# A minibinder against a Phenylobacterium transcription elongation factor

The target was a transcription elongation factor from Phenylobacterium, possibly a single domain of it.

Target sequence: MSPHSSLPSNPRVTVLDEEYAPLADIVCGSPRATPGLALLWNELSRATLVQAGRAPADVVRLGSAVEYTDLTRRESRRIRLVLPREARPPALEPVSGTIGAALLGLRPGDVFHWRAPSGELRSLQVDAVEPPLAPRISRPRQS

Starting binder sequence: QEYGFFSPEEIVENFENQLSKFESLGRRGNYDPKTVEKKFKKNLDKAKKIIESYFSDPEEIAEAYEALQEIYERFVLKQ

The predicted pose of the binder on its target:
Amino acid sequence: MSPHSSLPSNPRVTVLDEEYAPLADIVCGSPRATPGLALLWNELSRATLVQAGRAPADVVRLGSAVEYTDLTRRESRRIRLVLPREARPPALEPVSGTIGAALLGLRPGDVFHWRAPSGELRSLQVDAVEPPLAPRISRPRQS
Amino acid sequence: QEYGFFSPEEIVENFENQLSKFESLGRRGNYDPKTVEKKFKKNLDKAKKIIESYFSDPEEIAEAYEALQEIYERFVLKQ
């Protein structure tokens, strides 16, 4: 008699204030609804926004290095989460892919579940997060 | 769709949440009103694209589109 027997429990998603609009623009700037973009759009819609100076250091964000376990395939991986144009498989995972979108905003110990359009049930667990390195403060070079 | 956060109802709720976030950013001065309204429209188009990509029941799609349009018009009116 439970109305919720078909829904897995997914963790809260945390996104930095200043990163929300650029991430939403990535999704909305594409005319397509690929599985990764649809997932990213959904996670951004339910995300809790926090100020950068107050975000926990262990939240997955752009530039984070993430160790995760693919629970469906029973494999562990280490990646850095990047913008789509920076993607260079296998180490640089785009936020617009299904893995990247699933990882965004999670913390160590979180398990995330989603269904691929093929019908495949996917799950991953975040094992460790290294925050992005300090932003590089570079003055424009004049040639 | 046993694990679907992609029910049409979920997408409609998510769309409203997205618009609320952009409305809030506009009120804080991050964007001018025309830019906020453009974000509303882009999100409407994206929500519709997601619905048509993952659902096939014409009545379900039509109801969702109507709900999305109503939300969009309400937010635009407030700008």
């Amino acid at each position: 008699m439970s109305p919720h027997s078909s829904l897995p429990s997914n963790p809260r998603v945390t996104v930095l204030d200043e990163e929300y609009a650029p991430l939403a623009d990535i999704v909305c700037g594409s005319p397509r609804a690929t599985p990764g973009l649809a997932l990213l759009w959904n996670e951004l819609s339910r995300a809790t926004l926090v100020q950068a100076g107050r975000a926990p250091a262990d939240v997955v964000r752009l530039g984070s290095a993430v160790e995760y376990t693919d629970l469906t395939r029973r494999e562990s991986r280490r990646i850095r989460l990047v913008l789509p144009r920076e993607a260079r498989p296998p180490a640089l995972e785009p936020v617009s892919g299904t893995i990247g979108a699933a990882l965004l905003g999670l913390r160590p110990g979180d398990v995330f579940h989603w269904r691929a359009p093929s019908g495949e049930l996917r799950s991953l667990q975040v094992d460790a997060v290294e925050p992005p390195l300090a932003p590089r403060i570079s003055r424009p070079r004049q040639s | 769709q046993e694990y679907g956060f992609f029910s049409p109802e979920e997408i409609v709720e998510n769309f409203e949440n997205q618009l609320s976030k952009f409305e809030s950013l506009g009120r804080r001065g991050n964007y001018d009103p025309k830019t906020v309204e453009k974000k509303f429209k882009k999100n409407l188009d994206k929500a519709k694209k997601i619905i048509e990509s993952y659902f096939s029941d014409p009545e379900e799609i039509a109801e969702a589109y109507e709900a999305l349009q109503e939300i969009y018009e309400r937010f635009v009116l407030k700008q």

Nothing here was measured in the lab; every structure and every effect came from computational prediction.

## The two helices and the N-terminal loop

The first variant was F22W+K46L. Binder F22, in helix 1, lay against target Y20, A21 and A24. Binder K46, in helix 2, touched target V27, C28 and W41 and hydrogen-bonded to the backbone of V27, S30 and R32. In silico the pair made little difference, so the starting design remained the baseline, the design to beat. Tryptophan lost A24, while leucine gave up the hydrogen bonds but kept the nonpolar contacts, suggesting that those bonds were dispensable.

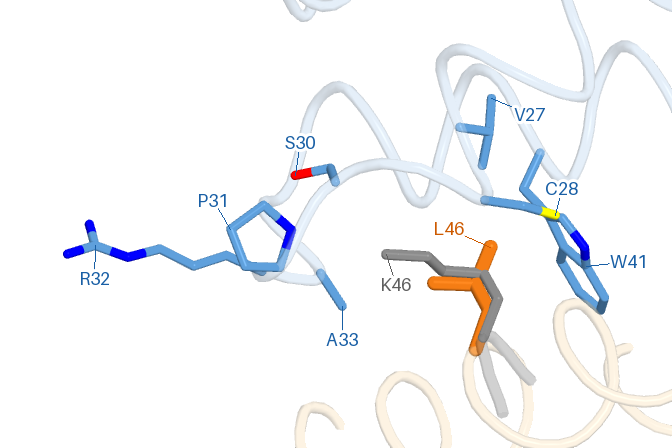
K46L near target V27, C28 and W41, with the old side chain gray, the new one orange and target residues blue. Each close-up shows one of several predicted models, with close polar atoms joined by dashes; some don't hold up in repeat predictions, and the text doesn't count them.

N17R+G29K changed two helix 1 positions: N17 rested on target S45, and G29 had no consistent partner. This variant outperformed the start in silico and became the baseline. Arginine still met S45, and lysine formed a salt bridge with target E18. That charge pairing may explain the gain, though neither swap was tested alone.

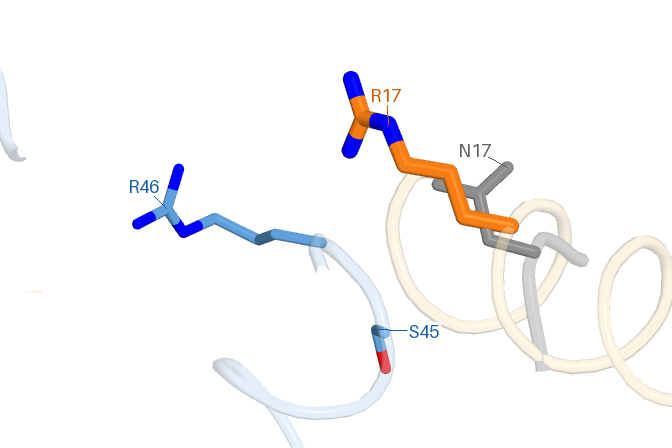
N17R beside target S45 and R46.

F5W+F6W enlarged two rings in the binder's N-terminal loop, where F5 touched target W114 and R115, and F6 touched target L39 and N42. The prediction hardly moved, and the baseline stayed. Position 5 lost W114 while position 6 added A38, perhaps an even trade.

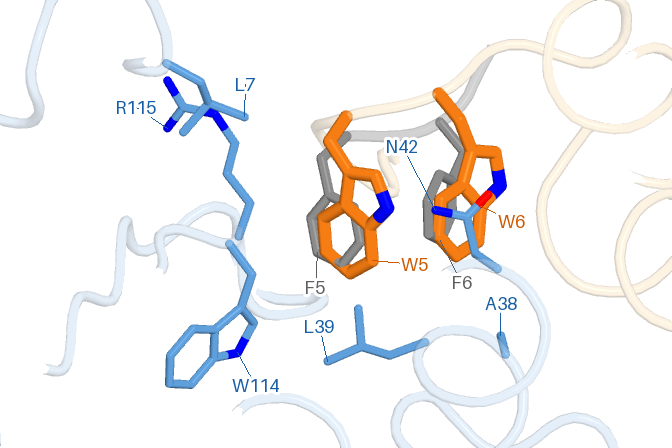
F5W+F6W among target L39, N42, W114 and R115.

In I11V+L25I, the original helix 1 residues contacted target W41 and D17, respectively. The variant ran level with the baseline in silico and was set aside. Valine still reached W41, and isoleucine moved to target Y20 and L49, so both sites appeared to accept similar aliphatic side chains.

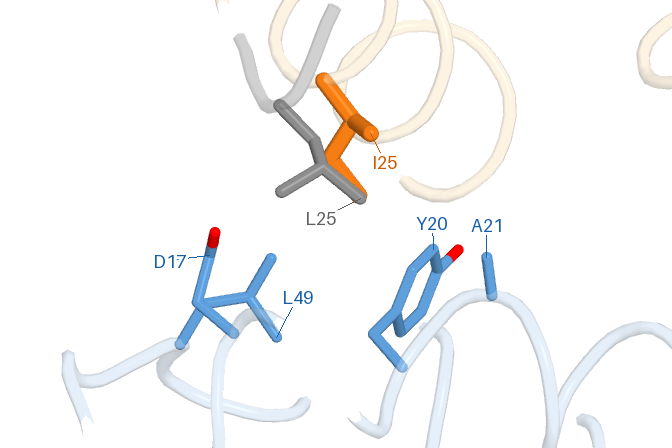
L25I near target D17, Y20 and L49.

F22L+K49R replaced the ring lying on target Y20, A21 and A24, and a helix 2 lysine that grazed target P31 and A33. It was expected neither to help nor to hurt. Leucine kept only Y20, and arginine hydrogen-bonded to the P31 backbone. The contacts with A21 and A24 seemed to count for little.

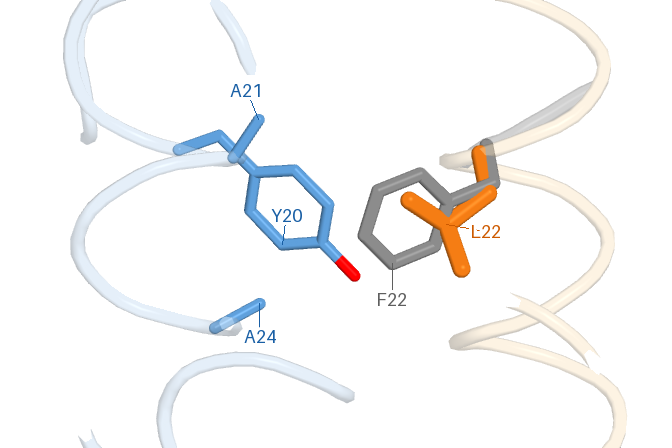
F22L beside target Y20, A21 and A24.

## The surface around target W41

L25N+K46A removed the leucine touching target D17 and the lysine that lay along target V27, C28 and W41 and bonded to the nearby backbone. It underperformed badly in silico. Asparagine only brushed D17, and alanine kept just C28. Since leucine at 46 had been tolerated without hydrogen bonds, lost nonpolar bulk was a likely cause, although L25N may have contributed.

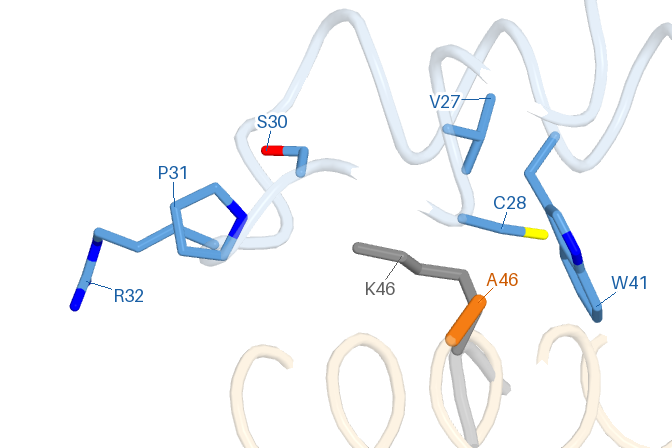
K46A facing target V27, C28 and W41.

Next came N14T+L25M. Binder N14 sat against target W41 and S45, with hydrogen bonds to N42 and S45, and L25 touched target D17. The computed result was a draw. Threonine kept W41 and the N42 bond, and methionine shifted to target Y20. Binder R17 picked up hydrogen bonds to target N42 and S45, possibly covering for threonine's loss of S45.

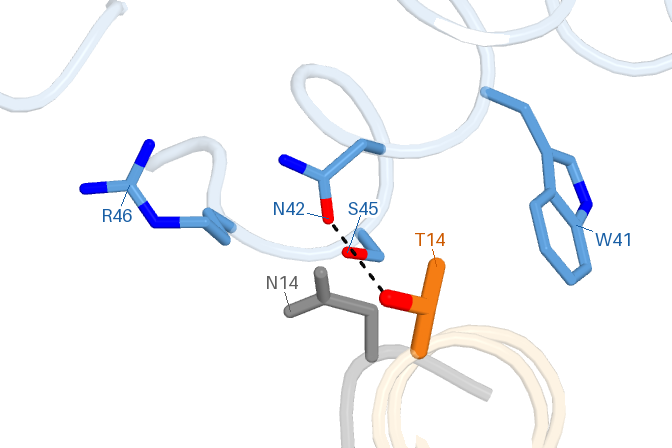
N14T near target W41, N42 and S45.

G4L+K46F altered a loop glycine that skimmed target R115, along with the lysine over target V27, C28 and W41. The pair was expected to help and became the new baseline. Phenylalanine lost the backbone hydrogen bonds but kept those three neighbors and added target A33, L37 and A38, whereas leucine only grazed A38. The binder also shifted, bringing its E2 to target P35 and its Y3 to target P117 and G119. Better filling of a hydrophobic patch was the likeliest reason, but G4L and the shift could not be separated from it.

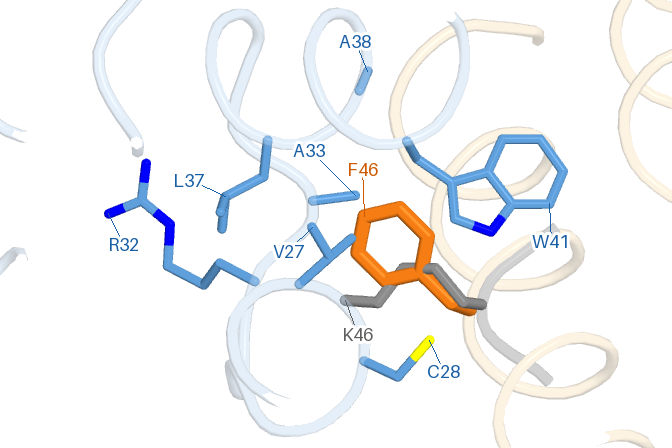
K46F among target V27, C28, A33, L37, A38 and W41.

## The edges of the interface

K49R+S53T lay farther along helix 2, where K49 hydrogen-bonded to the target's S30 backbone and S53 just reached target A33. The variant matched the baseline in silico without displacing it. Arginine added a backbone bond to target P31 and lay along P31, R32 and A33, while threonine stayed marginal. Extra contact with this loop apparently bought little.

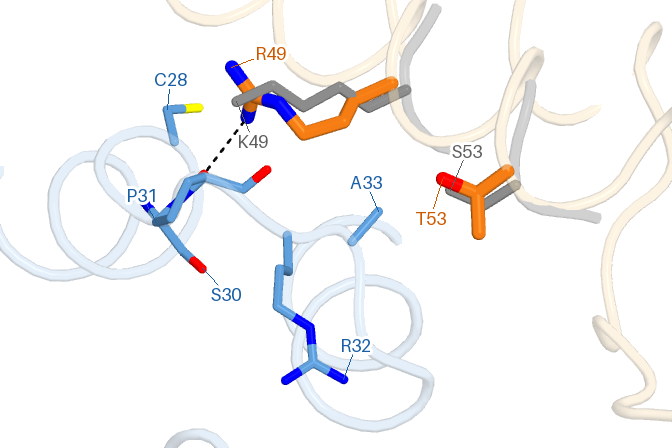
K49R+S53T along the target loop from S30 to A33.

Q18I+F22L changed a well-connected glutamine: binder Q18 hydrogen-bonded to target Y20 and the backbone of W41 and S45, and touched W41, L44 and S45. F22 covered target Y20, A21 and A24. The predicted effect was neutral. Isoleucine kept only W41 and S45, and leucine lost A24. Nonpolar contact may have offset the missing bonds, since burying a polar group carries its own cost.

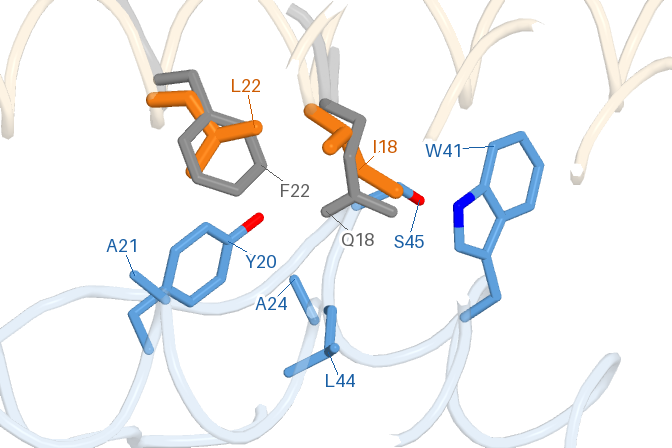
Q18I+F22L near target Y20, A21, W41 and S45.

Y3F+Y54F removed two hydroxyls. Binder Y3 touched target R115, P117 and G119, with a backbone-to-backbone bond to P117; Y54, in helix 2, touched target P35 and bonded to the A33 backbone. No real change was predicted. F3 kept only its packing with P117, while F54 met target A33, P35 and A38. Neither hydroxyl appeared essential.

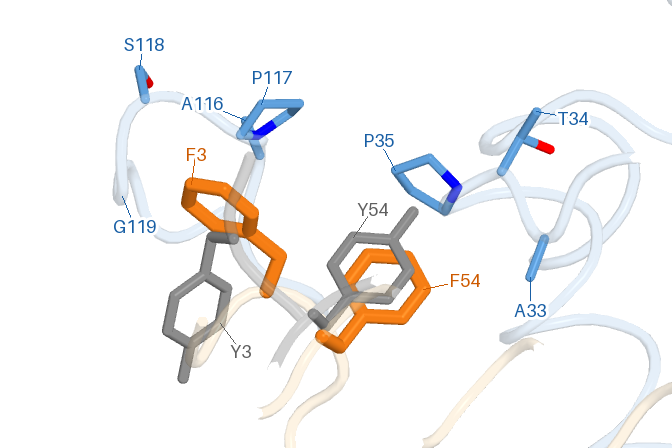
Y3F+Y54F near target A33, P35 and P117.

Y3F+Q18I paired the swap of the tyrosine at target R115, P117 and G119 with that of the glutamine bonded to target Y20, W41 and S45. This too performed like the baseline in silico. F3 now touched target P35, R115, A116 and P117, and I18 again met W41 and S45. The differing contacts of F3 suggested a loosely placed loop.

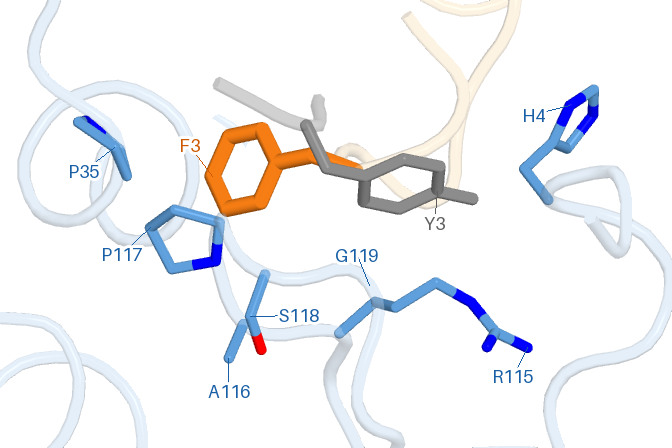
Y3F near target P35, R115, A116 and P117.

K39R+K49R exchanged two helix 2 lysines, one salt-bridged to target D25 and the other bonded to the target's S30 backbone. The prediction stayed flat. R39 kept the bridge and added target A21, while R49 kept its bond and also reached target C28 and P31. Either basic residue seemed adequate at both sites.

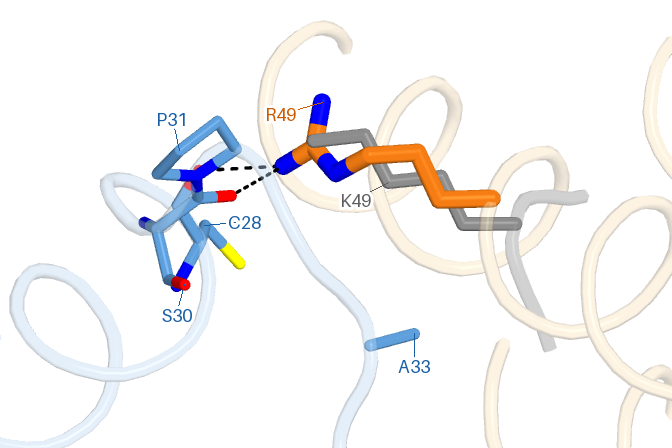
K49R beside target C28, S30 and P31.

## Polar partners of target W41

In S7K+N43D, the loop serine had faint contact with target H4, and the helix 2 asparagine hydrogen-bonded to target W41. The variant was expected to hurt and was dropped. Lysine found no stable partner and aspartate kept the bond, but the binder shifted, losing its E2 contact with target P35 and its Y3 backbone bond to target P117. A charge beside the hydrophobic patch may have been costly, though the contacts did not single out either swap.

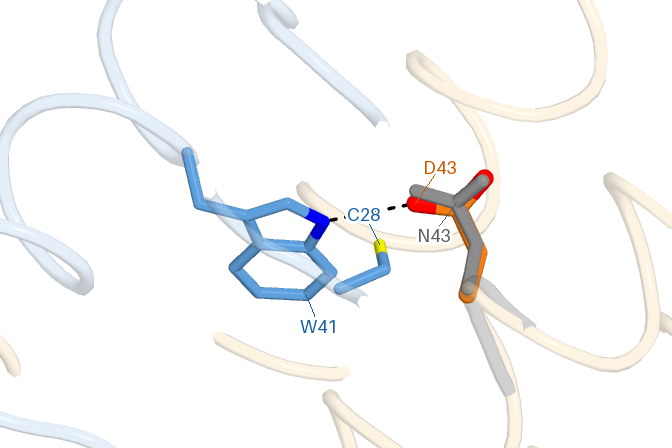
N43D near target C28 and W41.

E2D+N14Q shortened the loop residue touching target P35 and lengthened the one that lay on target W41 and bonded to N42 and S45. It tied with the baseline in silico. Aspartate reached target P35 and P117. Glutamine, like threonine earlier, kept W41 and the N42 bond, suggesting that the S45 bond was optional.

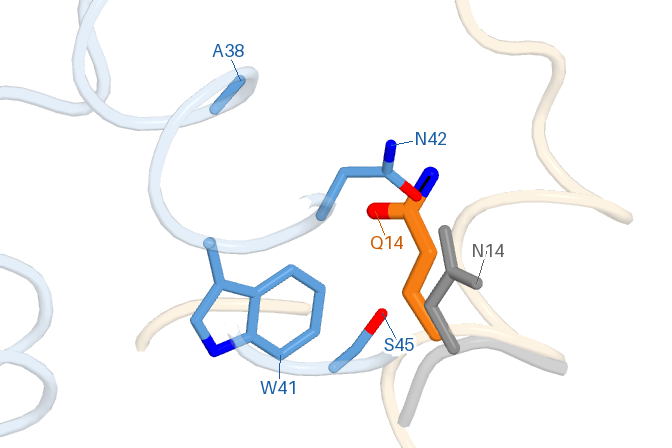
N14Q beside target W41, N42 and S45.

N14L+F46L replaced that same asparagine, bonded to target N42 and S45, and the ring spanning target V27, C28, A33, L37, A38 and W41. It underperformed by a wide margin in silico. L14 stayed in contact but made no hydrogen bonds, L46 lost A33, L37 and A38, and binder R17 came close to the like-charged target R46. Leucine had earlier only matched lysine at 46, so it plausibly surrendered the ring's advantage; the lost polar bonds at 14 may have deepened the fall.

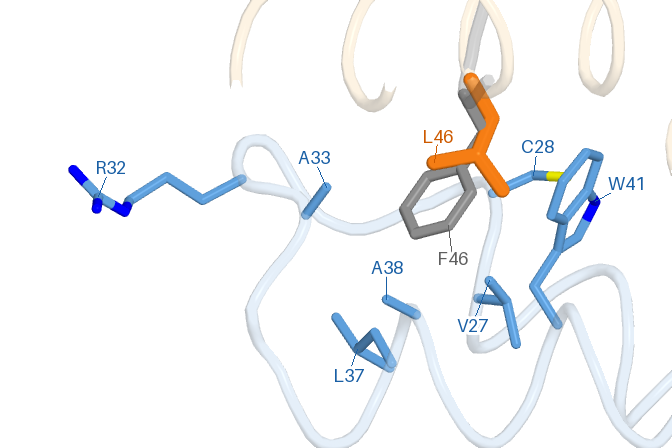
F46L among target V27, C28, A33, L37, A38 and W41.

## The loop near target W114

F5K+R17K changed the ring touching target L7, W114 and R115, and the arginine resting on target S45. Neither benefit nor harm was predicted. K17 kept S45, but K5 had no lasting contact and the binder's Y3 lost its backbone bond to target P117. These loop contacts therefore seemed to carry little weight.

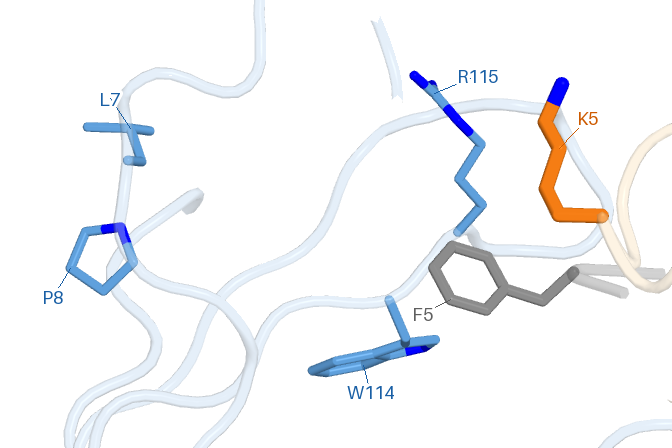
F5K near target L7, W114 and R115.

F5G+F22L removed the side chain at target L7, W114 and R115 altogether and shrank the one over target Y20, A21 and A24. The variant held even in silico, leaving the baseline in place. Glycine made only glancing contacts and leucine kept just Y20, further evidence that neither ring was needed.

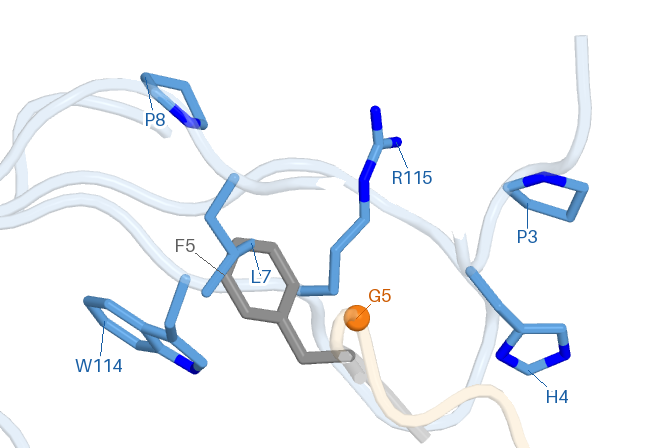
F5G near target H4, L7, W114 and R115.

## Lysines facing target S45 and D25

K21E+K39Y replaced two positive charges. Binder K21 lay across target Y20, S45, A47 and L49 and hydrogen-bonded to the backbone of S45 and A47, while K39 paired with target D25. The variant underperformed the baseline in silico. Glutamate, unable to donate hydrogen bonds to backbone carbonyls, kept only L49. Tyrosine traded the salt bridge for a hydrogen bond, although binder K42 took up a bridge to D25. That compensation made K21E the likelier cause, without isolating it.

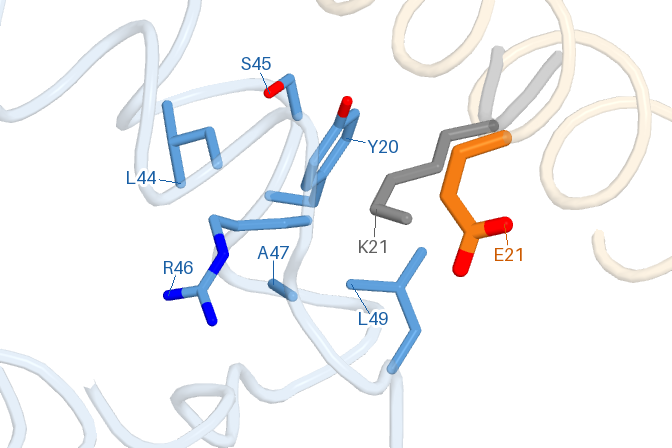
K21E near target Y20, S45, A47 and L49.

## The resulting design

The best design carried G4L+N17R+G29K+K46F. It far outperformed the start in silico, and its interface was predicted with confidence, though the K29 salt bridge was not a steady feature of it.

Final binder sequence: QEYLFFSPEEIVENFERQLSKFESLGRRKNYDPKTVEKKFKKNLDFAKKIIESYFSDPEEIAEAYEALQEIYERFVLKQ

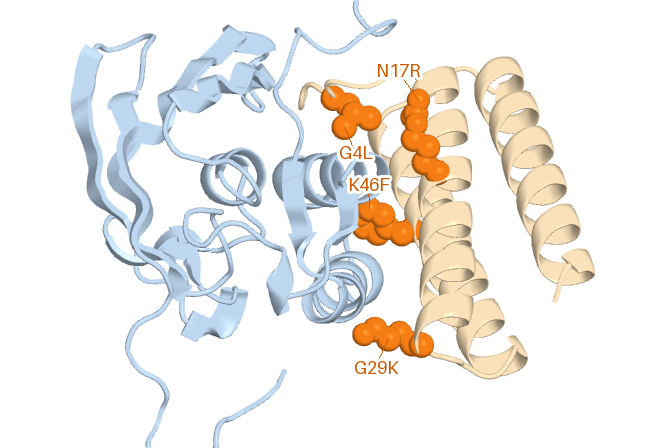
The final complex, with the target pale blue, the binder pale orange and side chains that differ from the start as orange spheres.

## What the predictions favored

The modelled interface centered on target W41, surrounded by binder positions 11, 14, 15, 18, 43, 46, 47 and 50. The predictions favored a large hydrophobic ring at 46, covering the patch formed by target V27, C28, A33, L37, A38 and W41. Both of the large losses included a smaller side chain there, each time with a second swap.

Around that center, they favored a polar residue at 14 able to bond to target N42, a neutral asparagine at 43, lysine at 21 for the target's S45 and A47 backbone, and lysine or arginine at 39 opposite target D25. Basic residues at 17 and 29 arrived together with a gain. Positions 3, 5, 18, 22, 49 and 54 tolerated the swaps tried, and added contacts at the edges brought no clear predicted benefit. The changes to avoid, all judged in pairs, were shrinking 46, removing the hydrogen-bonding group at 14, and placing an acid at 21 or 43.